# An antibody Fv against a bacterial FeoC-domain protein, step by step

We start with an antibody Fv that sits across the N-terminal end and two helices of its target, a bacterial HTH-type transcriptional regulator containing a FeoC domain. Every structure and outcome here is a computed prediction, untested by experiment.

Target: MILRDIADCLQQQQRMTGRELARQFQTSEDAIDAMIGVWMRKGRVRKVSAGGCSGSCCGQRSEIYYEWQPEGLIGFIQKN

Starting design: VH: QVQLQESGPGLVKPSETLSLTCTVSGFSVRKADWHWVRQAPGKGLEWLGVIDRYTEKFYNTPFTSRLTISVDTSKNQFSLKLSSVTAADTAVYYCAREDTYPLQHWGQGTLVTVSS VL: EIVLTQSPDFQSVTPKEKVTITCRASQSVSRILHWYQQKPDQSPKLLIKHASTLESGIPSRFSGSGSGTDFTLTINSLEAEDAATYYCQQDMLAPYTFGQGTKLEIK

Folding the sequences together gives this model.
């Protein structure tokens, strides 16, 4: 499953660019982004823009990185 | 050599639960991604779902409320349960292995008939 | 859901002829598309992976091409044993989907 293989690759490398992933998996950066969307919705990967933005915009030529998230990382504490 | 064998009842009554097991030989069930695919008589292939090697599950949209895929590592098996079946669920059911490549190894298939 | 549409649905062909089957995706699948052969009363068999890579043990008369939304399976010199139904499949995005199939028969 290419979706699982991408997750394994990110878990091992911790951080990779969309370009590096597209090369590794012999596909386009757009396809990589679409597939990683599954893992971002599950909280396992986050998308990071290098070069930082303050306020209204990031540099549109900033490198896009995908980072592996620690297991169980959710932005909120569950309460019973 | 990797071998997959489906087993389970060939006849299931409407509204009951269809339950199938795929027995894996020559490979560890923990080291691949495991799929169920079905084919109604005279029809095309329909993907049902997958359980990956970390037990994450992905189901086809019409089946999300009725389908359960699970793994039993002690028996080197994975299984399918489909609840509330109708005649539309009559099909040949295949188990299949995915590793580094798409579905390379398929079971022989087992016909399940849903009939009152 | 990514819908895969094959053409033709059915073709009756003469041995040794070239056969072309197409698969069109409702949205781009990049190169993440595969081809299977299914003979009567048999399980599907992987032929081509990632649009164009021939699976080990598959005869070289089979080839695949395309990317994005338009894909082609070619059989350069049809043999009698190639009478079967052929399916394209994508596994880029869940739910994974198959084309409706193309049945080839020998005249």
């Amino acid at each position: 499953m290419i979706l699982r293989d991408i997750a394994d690759c990110l878990q091992q490398q911790q951080r990779m660019t969309g370009r590096e992933l597209a090369r590794q998996f012999q596909t386009s950066e757009d396809a990589i982004d679409a597939m990683i969307g599954v893992w971002m919705r599950k909280g396992r990967v986050r998308k990071v823009s290098a070069g930082g933005c303050s306020g209204s915009c990031c540099g549109q030529r900033s490198e896009i990185y995908y980072e592996w998230q620690p297991e169980g990382l959710i932005g909120f504490i569950q309460k019973n | 050599q990797v071998q997959l064998q489906e087993s389970g009842p060939g006849l299931v009554k409407p509204s009951e639960t269809l339950s199938l097991t795929c027995t894996v030989s020559g490979f560890s069930v923990r080291k691949a991604d495991w799929h169920w695919v079905r084919q109604a008589p005279g029809k095309g292939l329909e993907w049902l779902g997958v359980i990956d090697r970390y037990t994450e599950k992905f189901y086809n949209t019409p089946f999300t409320s009725r389908l359960t895929i699970s793994v039993d590592t002690s028996k080197n098996q994975f299984s399918l349960k489909l609840s509330s079946v109708t005649a539309a669920d009559t099909a040949v059911y295949y188990c299949a292995r995915e590793d580094t490549y798409p579905l390379q190894h398929w079971g022989q298939g087992t016909l399940v008939t849903v009939s009152s | 859901e990514i819908v895969l549409t094959q053409s033709p649905d059915f073709q009756s062909v003469t041995p040794k002829e070239k056969v072309t089957i197409t698969c069109r995706a409702s949205q781009s699948v990049s190169r993440i598309l595969h081809w299977y052969q299914q003979k009567p009363d048999q399980s599907p068999k992987l032929l081509i992976k990632h649009a164009s890579t021939l699976e080990s043990g598959i005869p070289s008369r089979f080839s695949g091409s395309g990317s994005g939304t338009d894909f082609t399976l070619t059989i350069n010199s049809l043999e009698a044993e190639d009478a079967a139904t052929y399916y394209c499949q994508q596994d880029m995005l869940a739910p994974y989907t198959f084309g409706q199939g193309t049945k080839l028969e020998i005249k």

Numbering is sequential along each chain. H: and L: mark the binder's heavy and light chains, and unprefixed residues are the target's.

Both chains gather around Met1. In CDR-H2, H:Asp52, H:Arg53 and H:Tyr54 face the charged Arg4, Asp5 and Asp8 of the first helix, while H:Glu56 and H:Phe58 reach Trp39 and Lys42 on the other. The light chain covers Ile2, Ala31, Ala34 and Met35, and touches Thr27 in a loop. This design is our first lead.

## Step 1: H:F58Y/L:Y96D

The predicted affinity of H:F58Y/L:Y96D comes out far behind the start. H:Phe58 had rested against Met1, Val38, Trp39 and Lys42, and L:Tyr96, in CDR-L3, against Met1. The variant cannot be placed reliably. A hydroxyl and a carboxylate may be costly to bury here, but we cannot divide the blame.

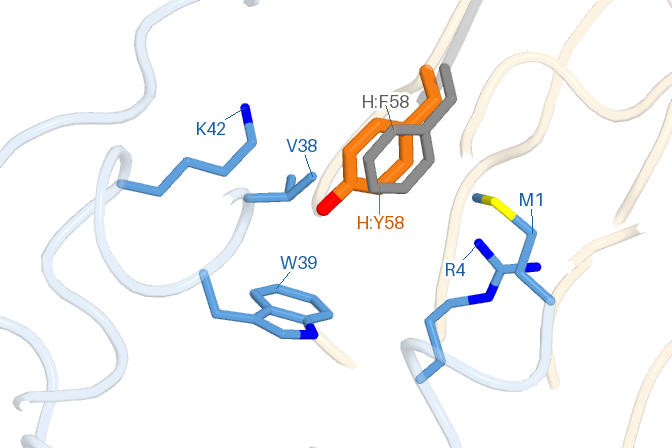
H:F58Y beside Met1, Val38, Trp39 and Lys42, with the old side chain gray, the new one orange and target residues blue. In every panel, a dashed line is a polar contact in that particular model; some don't hold up in repeat predictions, and the text doesn't count them.

## Step 2: H:R53N

Our calculations indicate that H:R53N strongly disfavors complex formation. The arginine lay along Arg4 and formed salt bridges with Asp5 and Asp8. No dependable pose emerges with asparagine, which is short and neutral and presumably cannot replace those bridges.

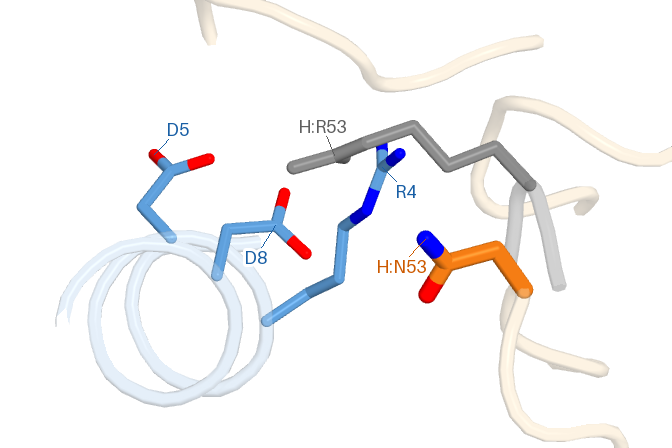
H:R53N beside Arg4, Asp5 and Asp8.

## Step 3: H:F58H/L:M92L

For H:F58H/L:M92L, the computed verdict is strongly destabilizing for binding. Histidine puts a more polar ring in place of H:Phe58, and leucine replaces the flexible CDR-L3 methionine that touched Ala31 and Met35. The pose becomes uncertain, and either mutation could be responsible.

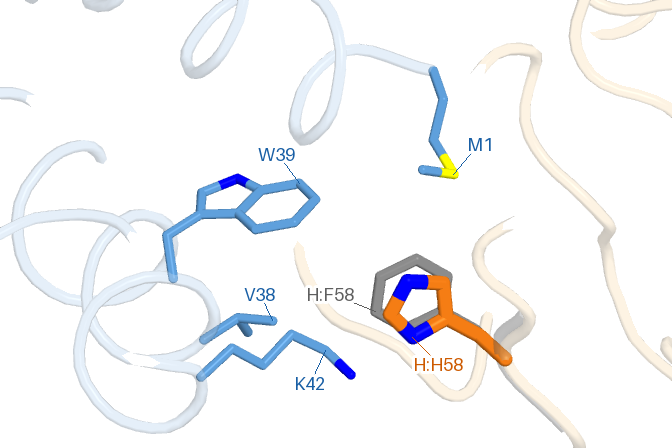
H:F58H laid onto the earlier design's pose, with Met1, Val38, Trp39 and Lys42.

## Step 4: H:Y54E

Relative to the start, H:Y54E makes the Fv a better predicted binder. Tyrosine touched Arg4 and Asp8 and hydrogen-bonded to the latter. Glutamate stays against Arg4, loses that bond and brings a like charge close to Asp8. Attraction to Arg4 may compensate, though the contacts alone do not explain the gain. We carry H:Y54E forward as the current lead.

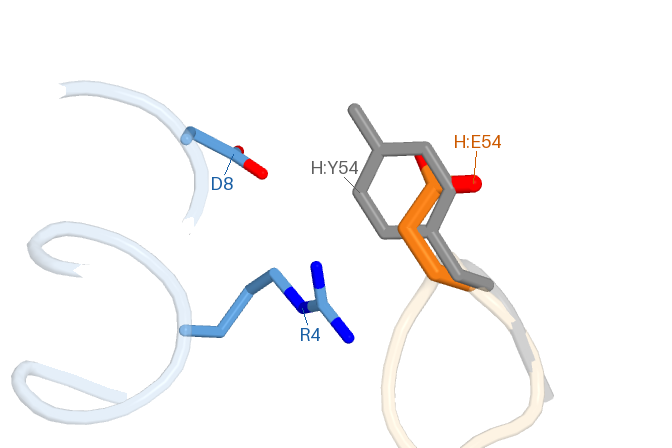
H:Y54E beside Arg4 and Asp8.

## Step 5: H:F58N

The H:F58N mutation severely compromises predicted affinity. In the current lead, the phenyl ring touches Leu3 as well as Met1, Val38, Trp39 and Lys42. With asparagine, the Fv finds no clear placement. Because this mutation comes alone, it suggests that the patch needs a large nonpolar partner.

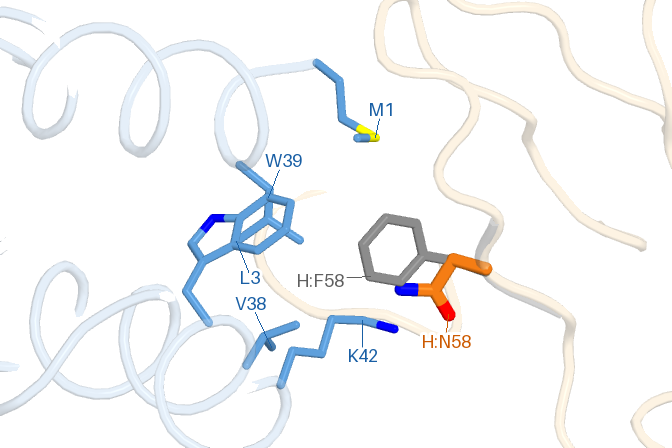
H:F58N laid onto the earlier design's pose, with Met1, Leu3, Val38, Trp39 and Lys42.

## Step 6: H:D52W/L:R31Y

Set against the current lead, H:D52W/L:R31Y comes out behind in modelled affinity. Tryptophan still touches Met1 and Arg4 and reaches Trp39, but gives up the aspartate's salt bridge to Arg4. In CDR-L1, where arginine only grazed Gln26, tyrosine leans on it and hydrogen-bonds to the Phe25 backbone.

The pose also shifts. H:Asp33 trades its hydrogen bond to Met1 for a salt bridge to Arg4, and H:Arg53 loses its bridge to Asp5. The new contacts apparently do not repay that rearrangement.

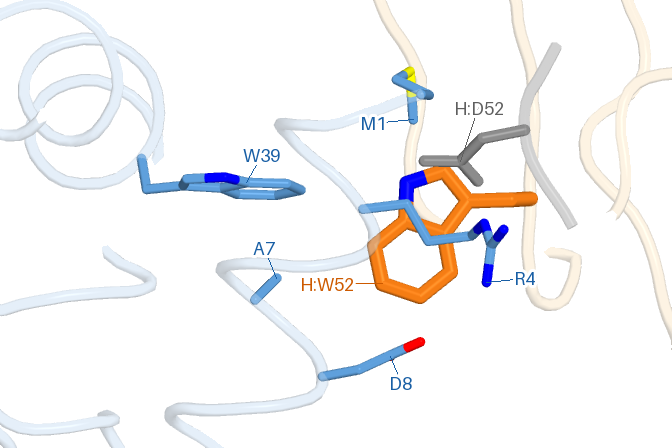
H:D52W among Met1, Arg4, Ala7, Asp8 and Trp39.

## Step 7: H:R53V

By our calculations, H:R53V strongly disfavors the complex, and no trustworthy pose remains. Valine has neither the reach nor the charge to pair with Asp5 and Asp8, so it probably shares asparagine's problem.

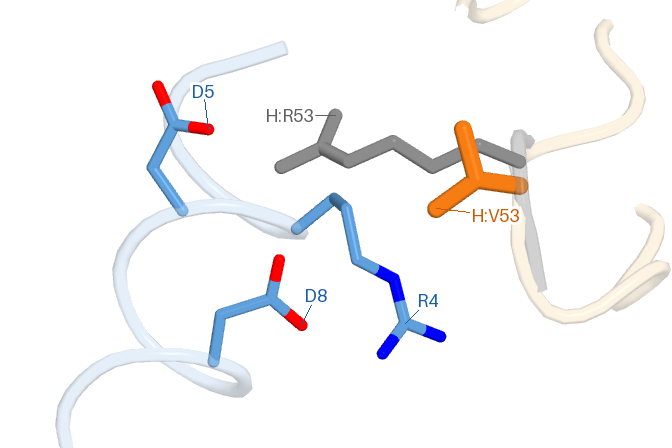
H:R53V laid onto the earlier design's pose, with Arg4, Asp5 and Asp8.

## Step 8: L:L93F/L:Y96W

The predicted verdict on L:L93F/L:Y96W is destabilizing for binding. In CDR-L3, L:Leu93 touched Ala34 and Met35, while phenylalanine keeps only Ala34. Tryptophan meets Met1 as tyrosine did, but H:Asp33 no longer nestles against that residue. The larger rings may fit less well, though we cannot separate their effects.

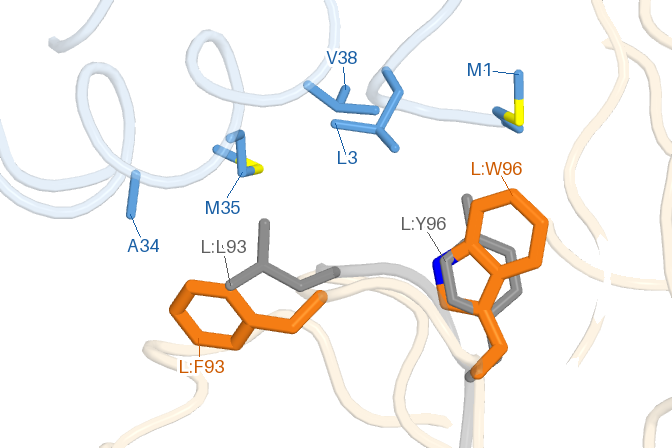
L:L93F/L:Y96W with Met1, Leu3, Ala34, Met35 and Val38.

## Step 9: H:F58L

H:F58L is expected to make the Fv a poorer binder than the current lead. Leucine holds on to Met1 but loses Leu3, Val38, Trp39 and Lys42. The setback is smaller than with asparagine, suggesting that nonpolar character helps and that the ring's breadth matters too.

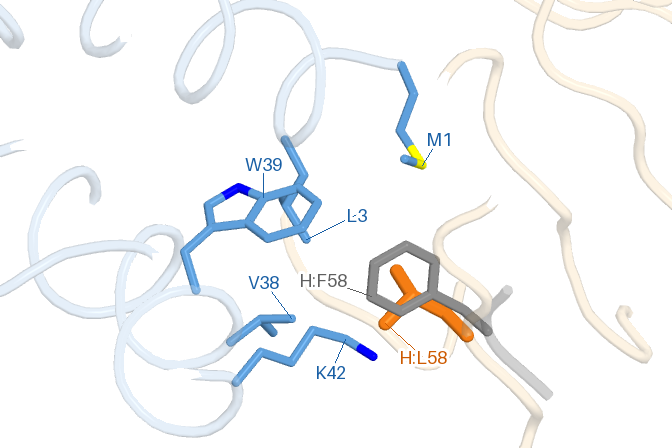
H:F58L with Met1, Leu3, Val38, Trp39 and Lys42.

## Step 10: L:L93G

The L:L93G mutation compromises computed affinity. Glycine has no side chain to cover Ala34 and Met35, and neighboring L:Met92 lets go of Ala31. Lost nonpolar contact is the likely cost, perhaps along with a looser loop.

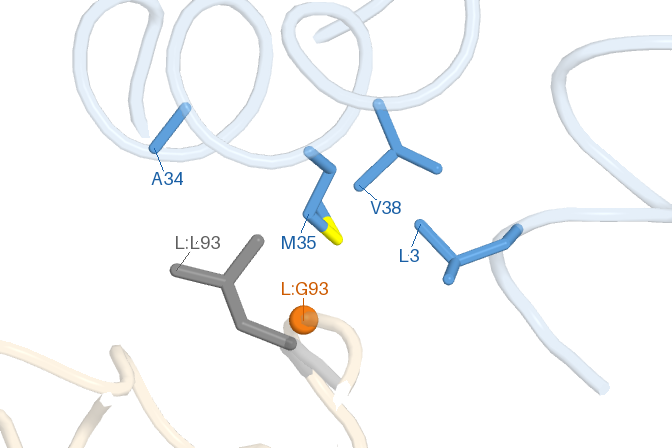
L:L93G beside Leu3, Ala34, Met35 and Val38.

## Step 11: H:R53Q/H:K57W

In predicted affinity, H:R53Q/H:K57W comes out behind the current lead. Glutamine makes no lasting contact, so the bridges to Asp5 and Asp8 are gone, which plausibly explains the decline. H:Lys57 only brushed Lys42, whereas tryptophan hydrogen-bonds to it through its own backbone. That bond needs no tryptophan: it also appears with lysine in steps 6, 8, 9 and 10.

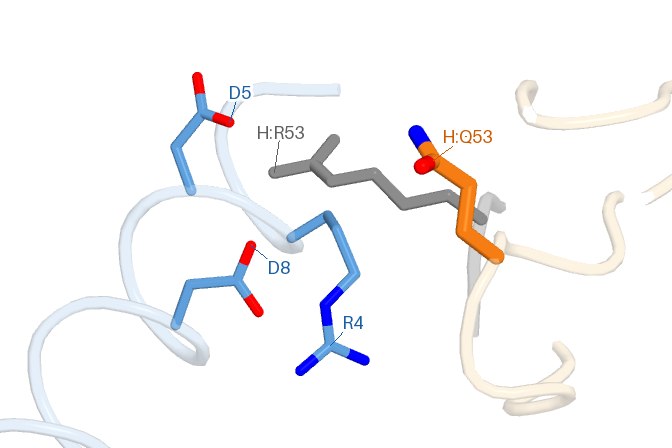
H:R53Q beside Arg4, Asp5 and Asp8.

## Step 12: H:F58V/L:Y96A

The calculations indicate that H:F58V/L:Y96A heavily disfavors complex formation. Both aromatic rings next to Met1 give way to small side chains, and the binding mode is left unresolved. Together, the mutations probably remove too much surface around Met1 and the Val38–Trp39 patch.

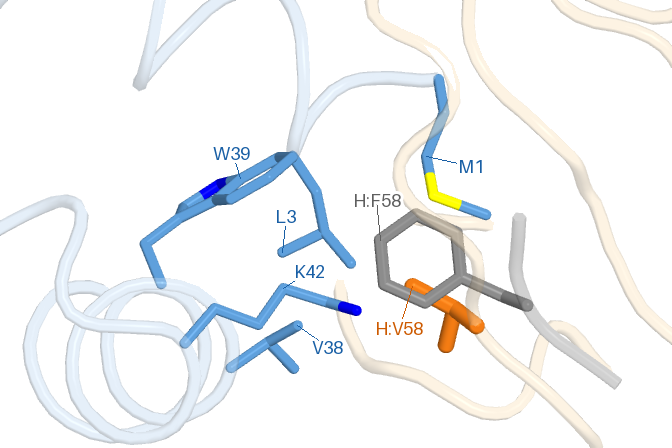
H:F58V with Met1, Leu3, Val38, Trp39 and Lys42.

## Step 13: L:R31S

For L:R31S, the computed verdict is roughly neutral for binding. Arginine only skimmed Gln26, and serine has no regular partner, so this position seems to contribute little. We keep the current lead.

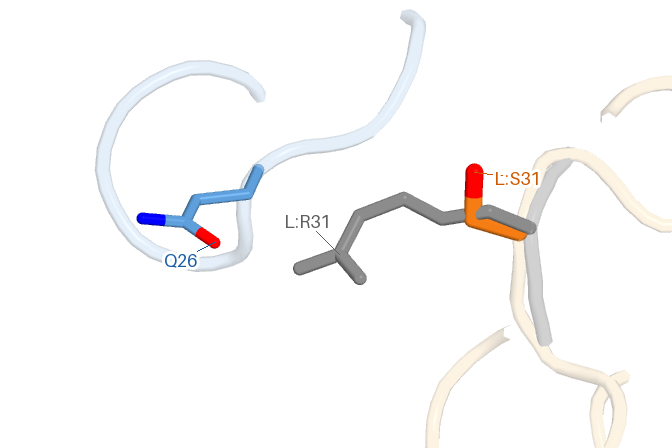
L:R31S near Gln26.

## Step 14: L:S30R/L:R31K

Relative to the current lead, L:S30R/L:R31K makes the Fv a far poorer predicted binder. L:Ser30 hydrogen-bonded to Thr27, while arginine merely grazes Thr27, Ser28 and Ala31. The lysine next door loses the faint contact with Gln26. Nonpolar contacts also slip: L:Ile32 from Met35, L:Met92 from Ala31, and H:Phe58 from Leu3. Since L:Arg31 could become serine at little cost, we may suspect the bulk of L:S30R, although no variant isolates it.

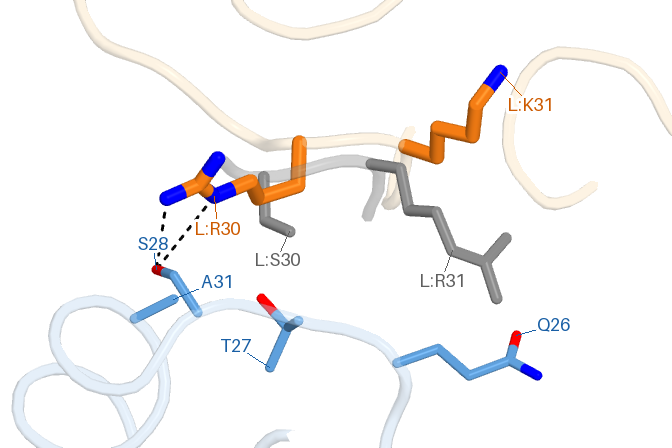
L:S30R/L:R31K with Gln26, Thr27, Ser28 and Ala31.

## Step 15: H:R53F

The H:R53F mutation sharply compromises modelled affinity, leaving no convincing pose. Phenylalanine offers bulk but cannot form arginine's salt bridges with Asp5 and Asp8. Every replacement we have seen here removes the positive charge, which points to that charge as the important feature.

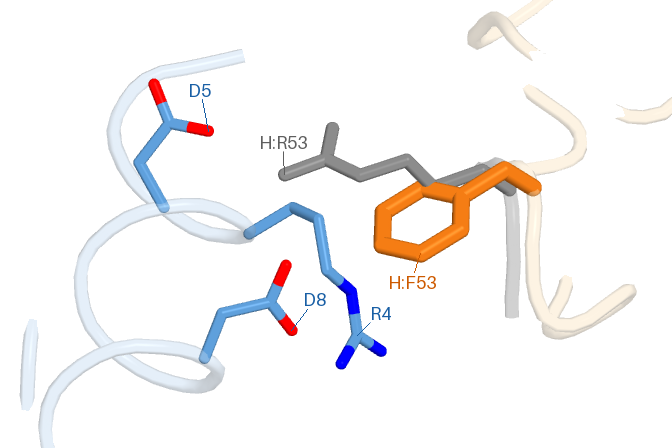
H:R53F laid onto the earlier design's pose, with Arg4, Asp5 and Asp8.

## Step 16: L:A94L

The predicted affinity of L:A94L comes out ahead of the current lead. This CDR-L3 alanine had no consistent contact, while leucine reaches Leu3. Meanwhile H:Phe58 releases Leu3, H:Val50 releases Met1, and L:Met92 releases Ala31. The new leucine pairing apparently outweighs those losses, and L:A94L joins H:Y54E in the current lead.

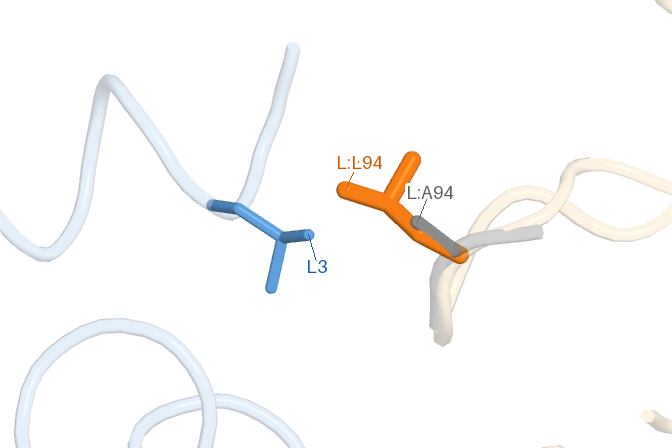
L:A94L beside Leu3.

## Step 17: H:D99Y/L:D91S

Our calculations indicate that H:D99Y/L:D91S favors complex formation. In CDR-H3, H:Asp99 shared a backbone-to-backbone hydrogen bond with Met1, whereas tyrosine makes no persistent contact. In CDR-L3, serine brushes Ile2 just as aspartate did. L:Met92 regains Ala31, while H:Glu98 loses its hydrogen bond to Met1.

These contacts do not readily explain the gain. Removing two carboxylates might lower the cost of shedding water, but neither mutation can take individual credit. We keep both.

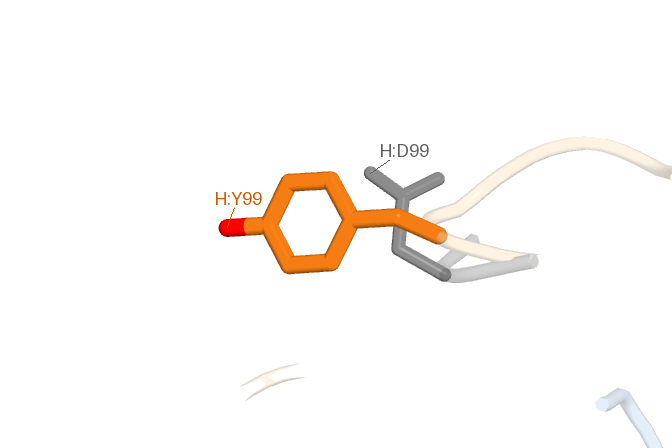
H:D99Y, with no target residue close enough to be drawn.

## H:Y54E/H:D99Y/L:D91S/L:A94L together

The best design overall carries these four mutations and is predicted to bind far better than the start, with a confidently modelled interface.

Final design: VH: QVQLQESGPGLVKPSETLSLTCTVSGFSVRKADWHWVRQAPGKGLEWLGVIDRETEKFYNTPFTSRLTISVDTSKNQFSLKLSSVTAADTAVYYCAREYTYPLQHWGQGTLVTVSS VL: EIVLTQSPDFQSVTPKEKVTITCRASQSVSRILHWYQQKPDQSPKLLIKHASTLESGIPSRFSGSGSGTDFTLTINSLEAEDAATYYCQQSMLLPYTFGQGTKLEIK

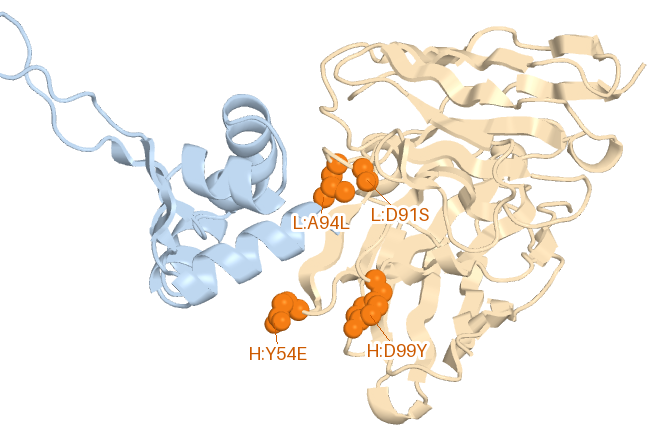
The whole final complex, with the target pale blue, the binder pale orange and side chains that differ from the start as orange spheres.

So what does this target want? At its charged helix, the predictions favor complementary charges: H:Arg53 for Asp5 and Asp8, and H:Asp52 for Arg4, with H:Glu54 preferred over tyrosine. H:Glu56, which we never vary, forms salt bridges with Arg4, Lys42 and Arg44 in the final model.

On the nonpolar surface, they favor the plain aromatic ring of H:Phe58 across Met1, Val38 and Trp39, with L:Leu93 over Ala34 and Met35 and L:Leu94 against Leu3. From paired mutations, and so more tentatively, they favor a small hydrogen-bonding L:Ser30, keeping L:Tyr96, and H:Tyr99 together with L:Ser91.

The predictions argue against neutralizing H:Arg53, making H:Phe58 smaller or more polar, stripping away the L:Leu93 side chain, or adding bulk at the expense of an existing salt bridge or hydrogen bond at H:Asp52 or L:Ser30.